Student: The target is D-glycero-beta-D-manno-heptose 1-phosphate adenylyltransferase from Halanaerobium: MTAKIMQLDELKAQAKKDKAESELLVFTNGCFDILHVGHIRYLKKAAALGDKLILAVNSDSSVKSLKGEMRPFVPESERLEMLAALEMVDYLVSFAEIDATKLIREIEPQIYVKGGDYRIEDLPEAETVYNYGGKIVLVTEVKGKSTTNLIQKIKQSKNEK

The starting nanobody, numbered sequentially along its chain, is: QVQLQESGGGLVQAGGSLRLSCAASGTISSDDDMGWYRQAPGKEREFVATINYGGSTYYADSVKGRFTISRDNAKNTVYLQMNSLKPEDTAVYYCAVLTIRRVGGRWEFAYWGQGTQVTVSS

The two are predicted to dock like this:
């Protein structure tokens, strides 16, 4: 479990070794605040694209910058612990930046994955990926399985009293 | 398993235009992207443009507005229309197919053409 959670320098060294052994690295990033089955299905689809899945997780401060002061609901250390338990996740790293461009530039994963609700032209990471000859794959999300949807259900149940 | 052949390179004066073509032999799936890269002498290969099977495009900032990528899926061919050419566009231009497929127990990720020379004189 702890062997999956790496600092960037460790991950760079591991990725260099993996690529030298002709392994195909898949990279995806996200908040993963309240884990749900949509996350699991997404990560399984991402992992199936290659040999190793790198999951980069927004730090607590990065999530606050992206989603507001009330987020995350689950602290970074607990999000990492839960994600480390997932069979399909090979390497985990956290980042404080607003996007994953720095990590991607330093690791150069062959495949970068985001959800199908994104457009490639809106991804800040896109040109960095293309510059080293990487491929971007958009994976369709499971309808009705989202952190936002779950939050709304909880709020509605409280308000209907 | 995919072979790529570029054509259309040559010598052109600054401000001129060229159209590159790249024909792919073998199977191209609907998940495959086609694109163009270039390499000037003494420099690393750099991204120029990419197009997916559905026609969505992405361009490097250095060529945006001057270059247009297109593809003909029936012919497995990708094109690069290069307008308003500058001396700094001088390079060998490579066609690429980016794929995710497993052949003989190994992942195949990218196929590259042999390149076509573009020279822009001032």
């Amino acid at each position: 479990m702890t062997a999956k959670i790496m600092q960037l320098d460790e991950l760079k060294a591991q990725a260099k070794k993996d690529k030298a052994e002709s392994e195909l690295l898949v990279f995806t990033n996200g908040c993963f605040d309240i884990l749900h089955v949509g996350h699991i299905r997404y990560l399984k689809k991402a992992a199936a694209l290659g040999d190793k899945l790198i999951l980069a997780v927004n730090s607590d401060s990065s999530v606050k910058s992206l989603k507001g002061e009330m987020r995350p609901f689950v602290p970074e250390s607990e999000r990492l612990e839960m994600l480390a338990a997932l069979e399909m996740v090979d390497y985990l790293v956290s980042f404080a930046e607003i996007d994953a461009t720095k990590l991607i530039r330093e690791i150069e994963p062959q495949i970068y994955v985001k959800g199908g609700d994104y457009r490639i032209e809106d991804l800040p990471e896109a040109e960095t990926v293309y510059n080293y000859g990487g491929k971007i794959v958009l994976v369709t999300e499971v309808k009705g399985k989202s952190t936002t949807n779950l939050i709304q259900k909880i709020k509605q149940s409280k308000n209907e009293k | 398993q995919v072979q790529l052949q570029e054509s259309g390179g040559g010598l052109v004066q600054a401000g001129g235009s060229l159209r590159l073509s790249c024909a792919a032999s073998g199977t191209i799936s609907s998940d495959d992207d086609m694109g163009w890269y270039r390499q000037a002498p003494g420099k690393e290969r750099e991204f120029v443009a990419t197009i997916n099977y559905g026609g969505s495009t992405y361009y490097a900032d250095s060529v945006k507005g001057r270059f247009t990528i297109s593809r003909d899926n029936a012919k497995n061919t990708v094109y690069l229309q290069m307008n308003s050419l500058k001396p700094e566009d001088t390079a060998v231009y490579y066609c690429a197919v980016l794929t995710i497929r497993r052949v003989g127990g190994r992942w195949e990720f990218a196929y590259w053409g042999q390149g076509t020379q573009v020279t822009v004189s001032s």

Tutor: Every structure and binding effect here is computed, and none has been measured.

Student: What does Y58L do? In the binder's CDR2, Tyr58 lies against target Ile120, Glu121, Ala126, Glu127 and Tyr130, and hydrogen-bonds to Glu127's backbone.

Tutor: It gives a predicted loss. Leucine gives up Ile120 and Glu127, although binder Phe47 now reaches the latter. It probably covers this helical surface less well than a ring.

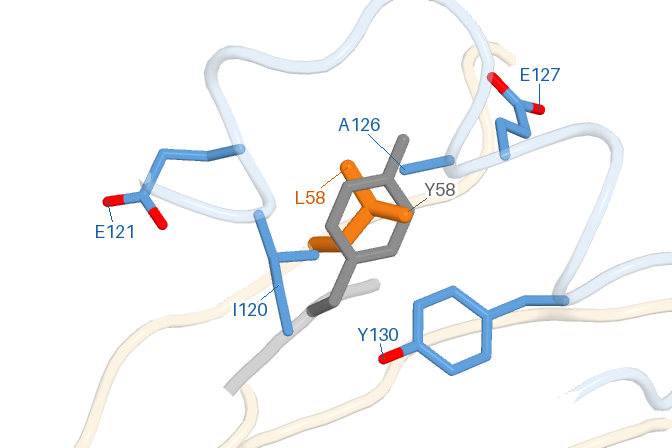
Y58L beside target Ile120, Glu127 and Tyr130, with the old side chain gray, the new orange and the target blue. In every panel, a dashed line is a polar contact in that particular model; the description keeps to bonds found in a majority of the models.

Student: And I100W/R106L/F109Q, in CDR3? Ile100 touches target Leu24, Ile111 and Lys135, Arg106 grazes Ser22, and Phe109 meets Leu24 and Gln110.

Tutor: Predicted binding holds level. Trp100 adds target Gln110, Gly134 and a hydrogen bond to Gly133's backbone, while Leu106 and Gln109 find no lasting partner. These effects may cancel.

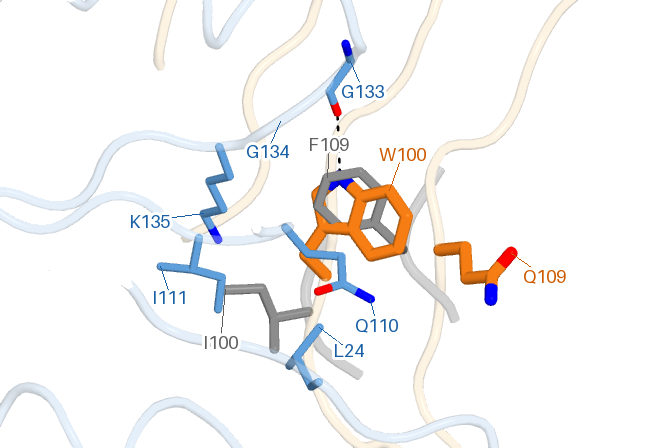
I100W and F109Q near target Leu24, Gln110 and Gly133, with the old binder laid onto the new pose.

Student: What about Y58K/W107K? Tyr58 covers the helical patch, and Trp107 rests on target Leu24 and hydrogen-bonds to Asp51.

Tutor: A large predicted loss follows. Lys107 forms a salt bridge with target Asp51 and a hydrogen bond to Gly50's backbone, but Lys58 keeps only Glu127 and Tyr130. The new polar contacts apparently cannot replace two aromatic side chains.

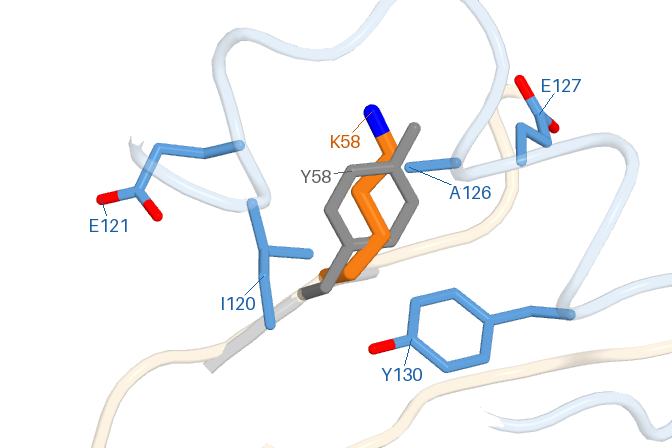
Y58K with target Ile120, Glu127 and Tyr130.

Student: How does D33A/R106G/F109Y fare? Asp33, in CDR1, forms a salt bridge with target Lys135, Arg106 skims Ser22, and Phe109 touches Leu24 and Gln110.

Tutor: The prediction is a loss. Ala33 and Gly106 make no stable contact, and Tyr109 keeps only Gln110. Removing Asp33's charge may matter, although binder Asp32 takes over the bridge and the changes cannot be separated.

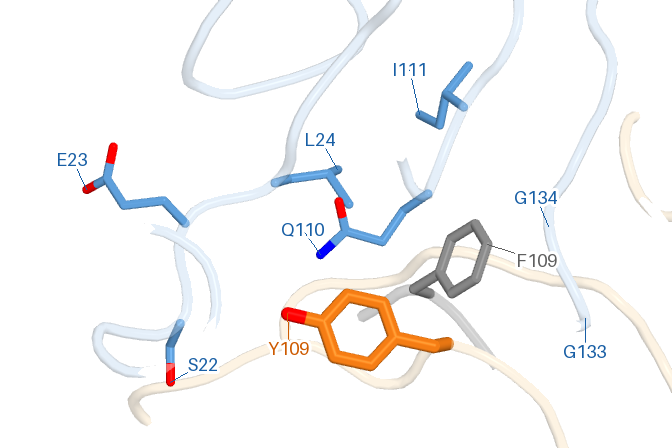
F109Y near target Leu24 and Gln110.

Student: Take N52D/W107F/F109H. Asn52 has no regular partner, Trp107 meets target Leu24 and Asp51, and Phe109 meets Leu24 and Gln110.

Tutor: There is no real predicted difference. Asp52 stays free, His109 touches Gln110, and Phe107 lies against Leu24 and Asp51 without the hydrogen bond. A ring may be enough at 107.

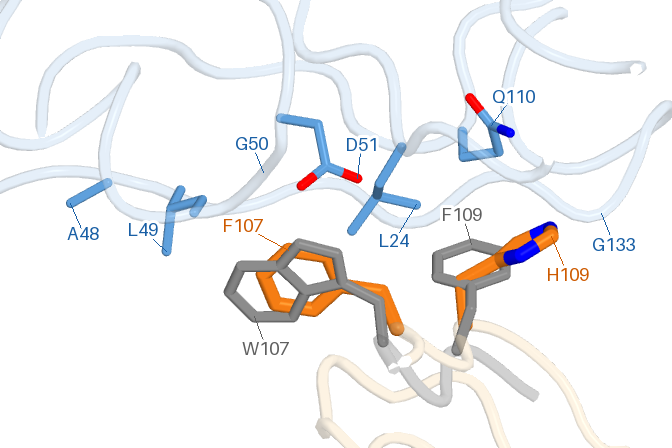
W107F and F109H near target Leu24, Asp51 and Gln110.

Student: And F109R alone, replacing the ring beside target Leu24 and Gln110?

Tutor: It is predicted to be neutral. Arginine keeps just Gln110, so the ring's contact with Leu24 seems dispensable.

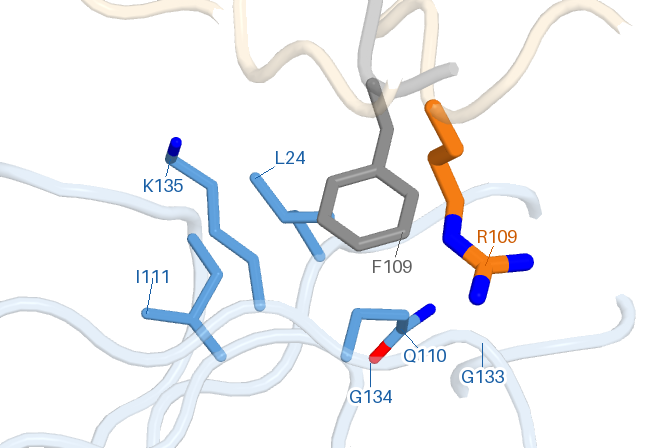
F109R beside target Leu24 and Gln110.

Student: What of N52D/Y58F/L98R? Asn52 is unpaired, Tyr58 sits on the helical patch, and Leu98, in CDR3, only brushes target Gly133, Gly134 and Lys135.

Tutor: This mutant brings a predicted gain and becomes the working design. Phe58 keeps all of tyrosine's packing partners without the hydrogen bond, Arg98 settles against target Gly133, and Asp52 remains free. The hydroxyl looks unnecessary, but no single change can be credited.

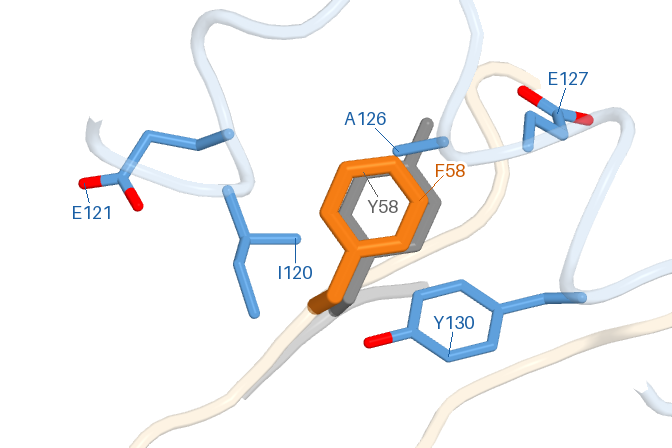
Y58F against target Ile120, Glu127 and Tyr130.

Student: From there, what does D33M/F58N/R98I do? Asp33 pairs with target Lys135, Phe58 covers the helical patch, and Arg98 touches Gly133.

Tutor: The predicted loss is large, and no reliable binding arrangement emerges, so new contacts cannot be read. Removing a salt bridge and a broad ring together is plausibly too much.

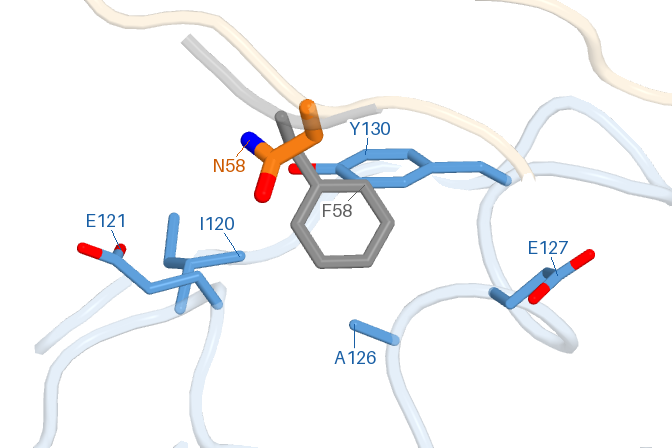
F58N with target Ile120, Glu127 and Tyr130.

Student: And F58N/R98Y/R102A? Phe58 and Arg98 have those same partners, while Arg102 forms a salt bridge with target Asp51.

Tutor: Again there is a large predicted loss, with the binder's placement uncertain. Both mutants put small, polar asparagine at 58, which makes it a suspect, though neither isolates it.

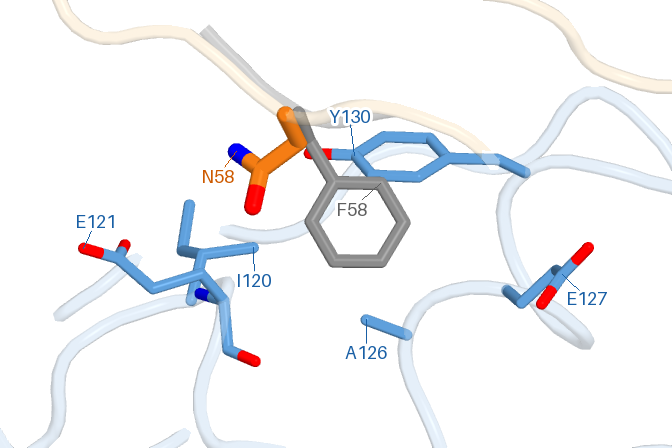
F58N near target Glu121, Ala126 and Tyr130.

Student: How about I100Y/F109N? Ile100 now lies against target Ile111 and Lys135, and Phe109 against Gln110.

Tutor: That comes out as a predicted loss. Tyr100 reaches target Gln110 and Gly134 and hydrogen-bonds to Gly133's backbone, but leaves Ile111, while Asn109 loses touch. Nonpolar contact with Ile111, which tryptophan kept, may be what counts.

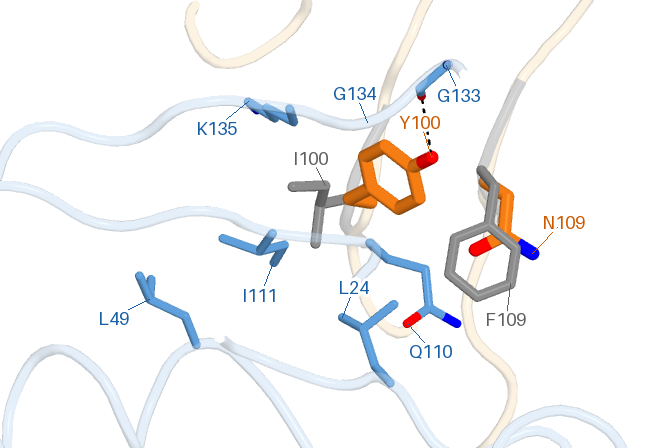
I100Y and F109N near target Gln110, Ile111 and Gly133.

Student: What does F58H do to the ring spanning target Ile120, Glu121, Ala126, Glu127 and Tyr130?

Tutor: A loss is predicted. Histidine misses Ala126 and Glu127, and binder Asp61 loses a backbone hydrogen bond with Glu127. The patch seems to prefer a larger, less polar ring.

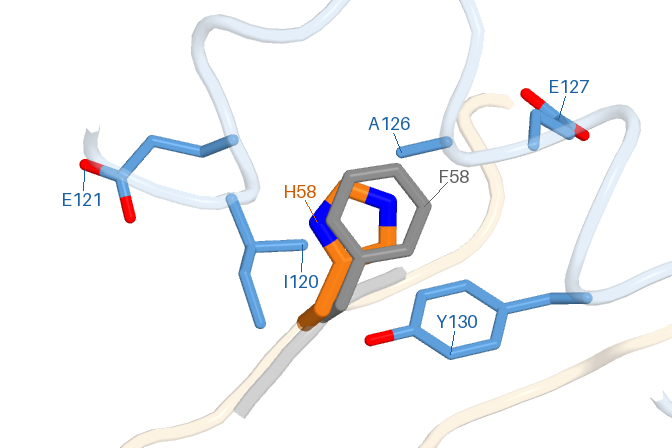
F58H with target Ala126, Glu127 and Tyr130.

Student: And D31S? Asp31 has a backbone hydrogen bond with target Lys135.

Tutor: Predicted binding is essentially unchanged. Serine keeps that bond, which presumably does not depend on the side chain.

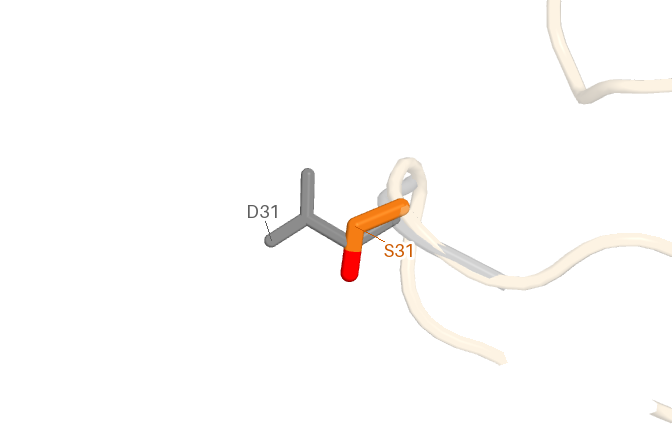
D31S, with no target residue close enough to draw.

Student: What about D33N, at the salt bridge to target Lys135?

Tutor: The result is a predicted loss. Asparagine has nearly the same shape, yet loses the bridge and merely grazes target Tyr130. That points to the negative charge itself.

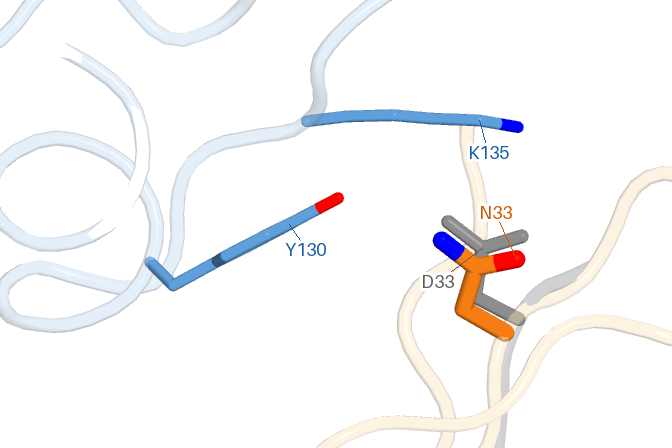
D33N with target Tyr130 and Lys135.

Student: And F109T, where phenylalanine leans on target Gln110?

Tutor: It yields a predicted gain and joins the working design. Threonine hardly touches the target, just skimming Leu24, so contacts do not explain the result.

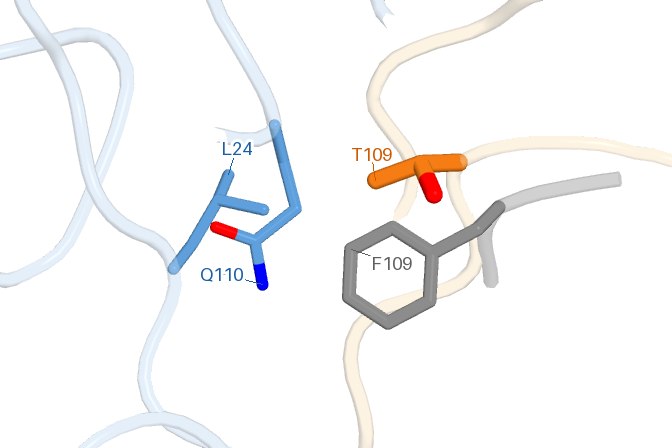
F109T near target Leu24 and Gln110.

Student: What happens with R102K/A110I? Arg102 pairs with target Asp51, and Ala110 has no consistent contact.

Tutor: The pair gives a predicted gain, and both changes are kept. Lys102 scarcely reaches Asp51, while Ile110 packs against target Gly133. The added packing may outweigh the lost salt bridge, though neither change is tested alone.

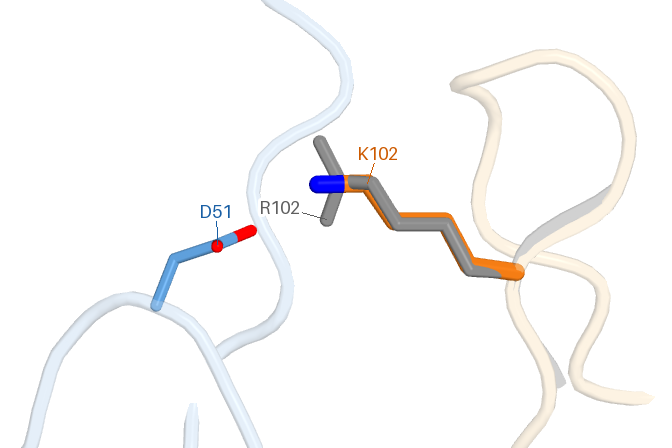
R102K beside target Asp51.

Student: What does I100Y do by itself now, with Ile100 on target Ile111 and Lys135?

Tutor: It causes a large predicted loss, and the model finds no dependable pose. This time the tyrosine is responsible, perhaps because it fits poorly against Ile111, as the earlier mutant suggested.

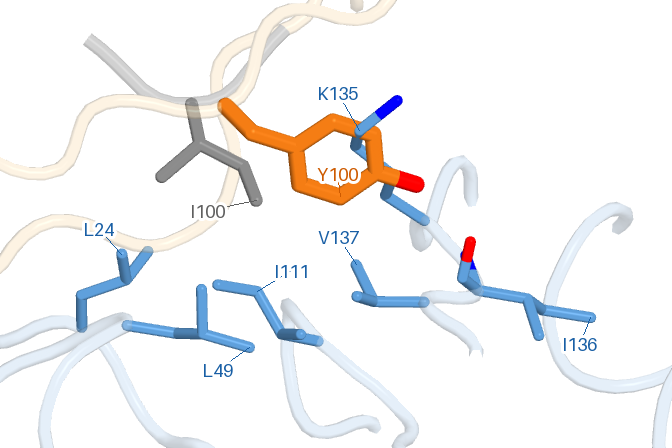
I100Y near target Ile111 and Lys135, with the mutant laid onto the earlier design's pose.

Student: And T50L/I100V? Thr50, in CDR2, touches target Tyr130, and Ile100 touches Ile111 and Lys135.

Tutor: Together they produce a large predicted loss. Leu50 still meets Tyr130, but Val100 loses Lys135. Binder Ile110 also leaves Gly133, while Thr109 picks up Gln110. Valine may be too short or leucine too bulky.

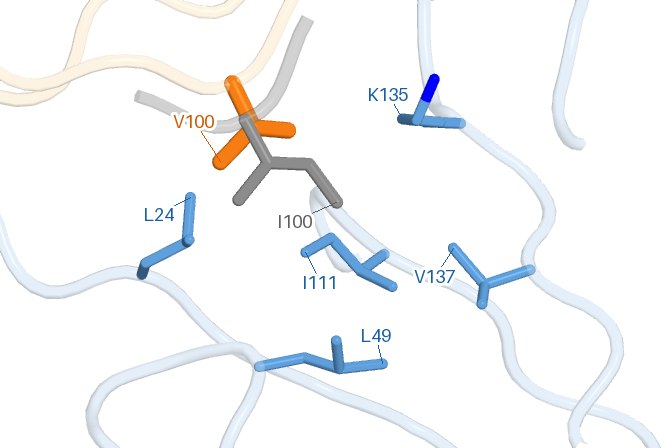
I100V with target Ile111 and Lys135.

Student: Which design is best overall?

Tutor: The one carrying N52D/Y58F/L98R/R102K/F109T/A110I, a large predicted gain over the start, with a confidently modelled interface: QVQLQESGGGLVQAGGSLRLSCAASGTISSDDDMGWYRQAPGKEREFVATIDYGGSTFYADSVKGRFTISRDNAKNTVYLQMNSLKPEDTAVYYCAVRTIRKVGGRWETIYWGQGTQVTVSS

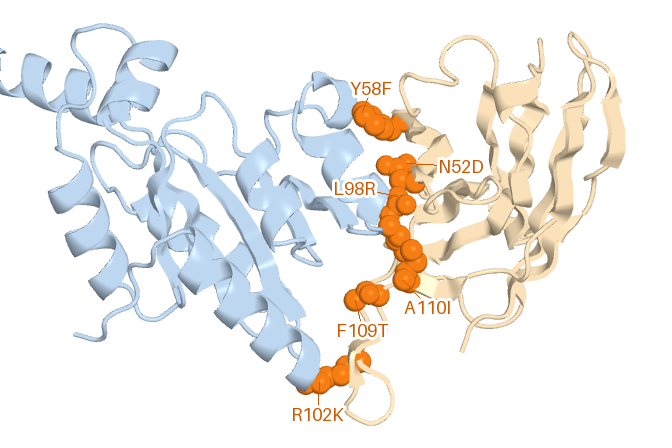
The final complex, with the target pale blue, the binder pale orange and the changed side chains as orange spheres.

Student: So what does this target want from a binder?

Tutor: The predictions favor a broad aromatic ring at binder position 58, over the target's helical patch from Ile120 to Tyr130. Binder Tyr37, Phe47, Thr50 and Arg98 also gather around target Tyr130. They favor aspartate at 33 to pair with target Lys135, and isoleucine at 100 against Ile111 and Lys135.

Trp107 covers target Leu24 and Asp51, where phenylalanine may also serve. Arg98, hydrogen-bonded to target Gly134's backbone, and Ile110, on Gly133, belong to the best design, though each arrived with other changes. Position 31 accepts serine, and 109 does best with threonine despite little contact.

The predictions argue against smaller or more polar residues at 58, removing the charge at 33, tyrosine at 100, and combining Leu50 with Val100.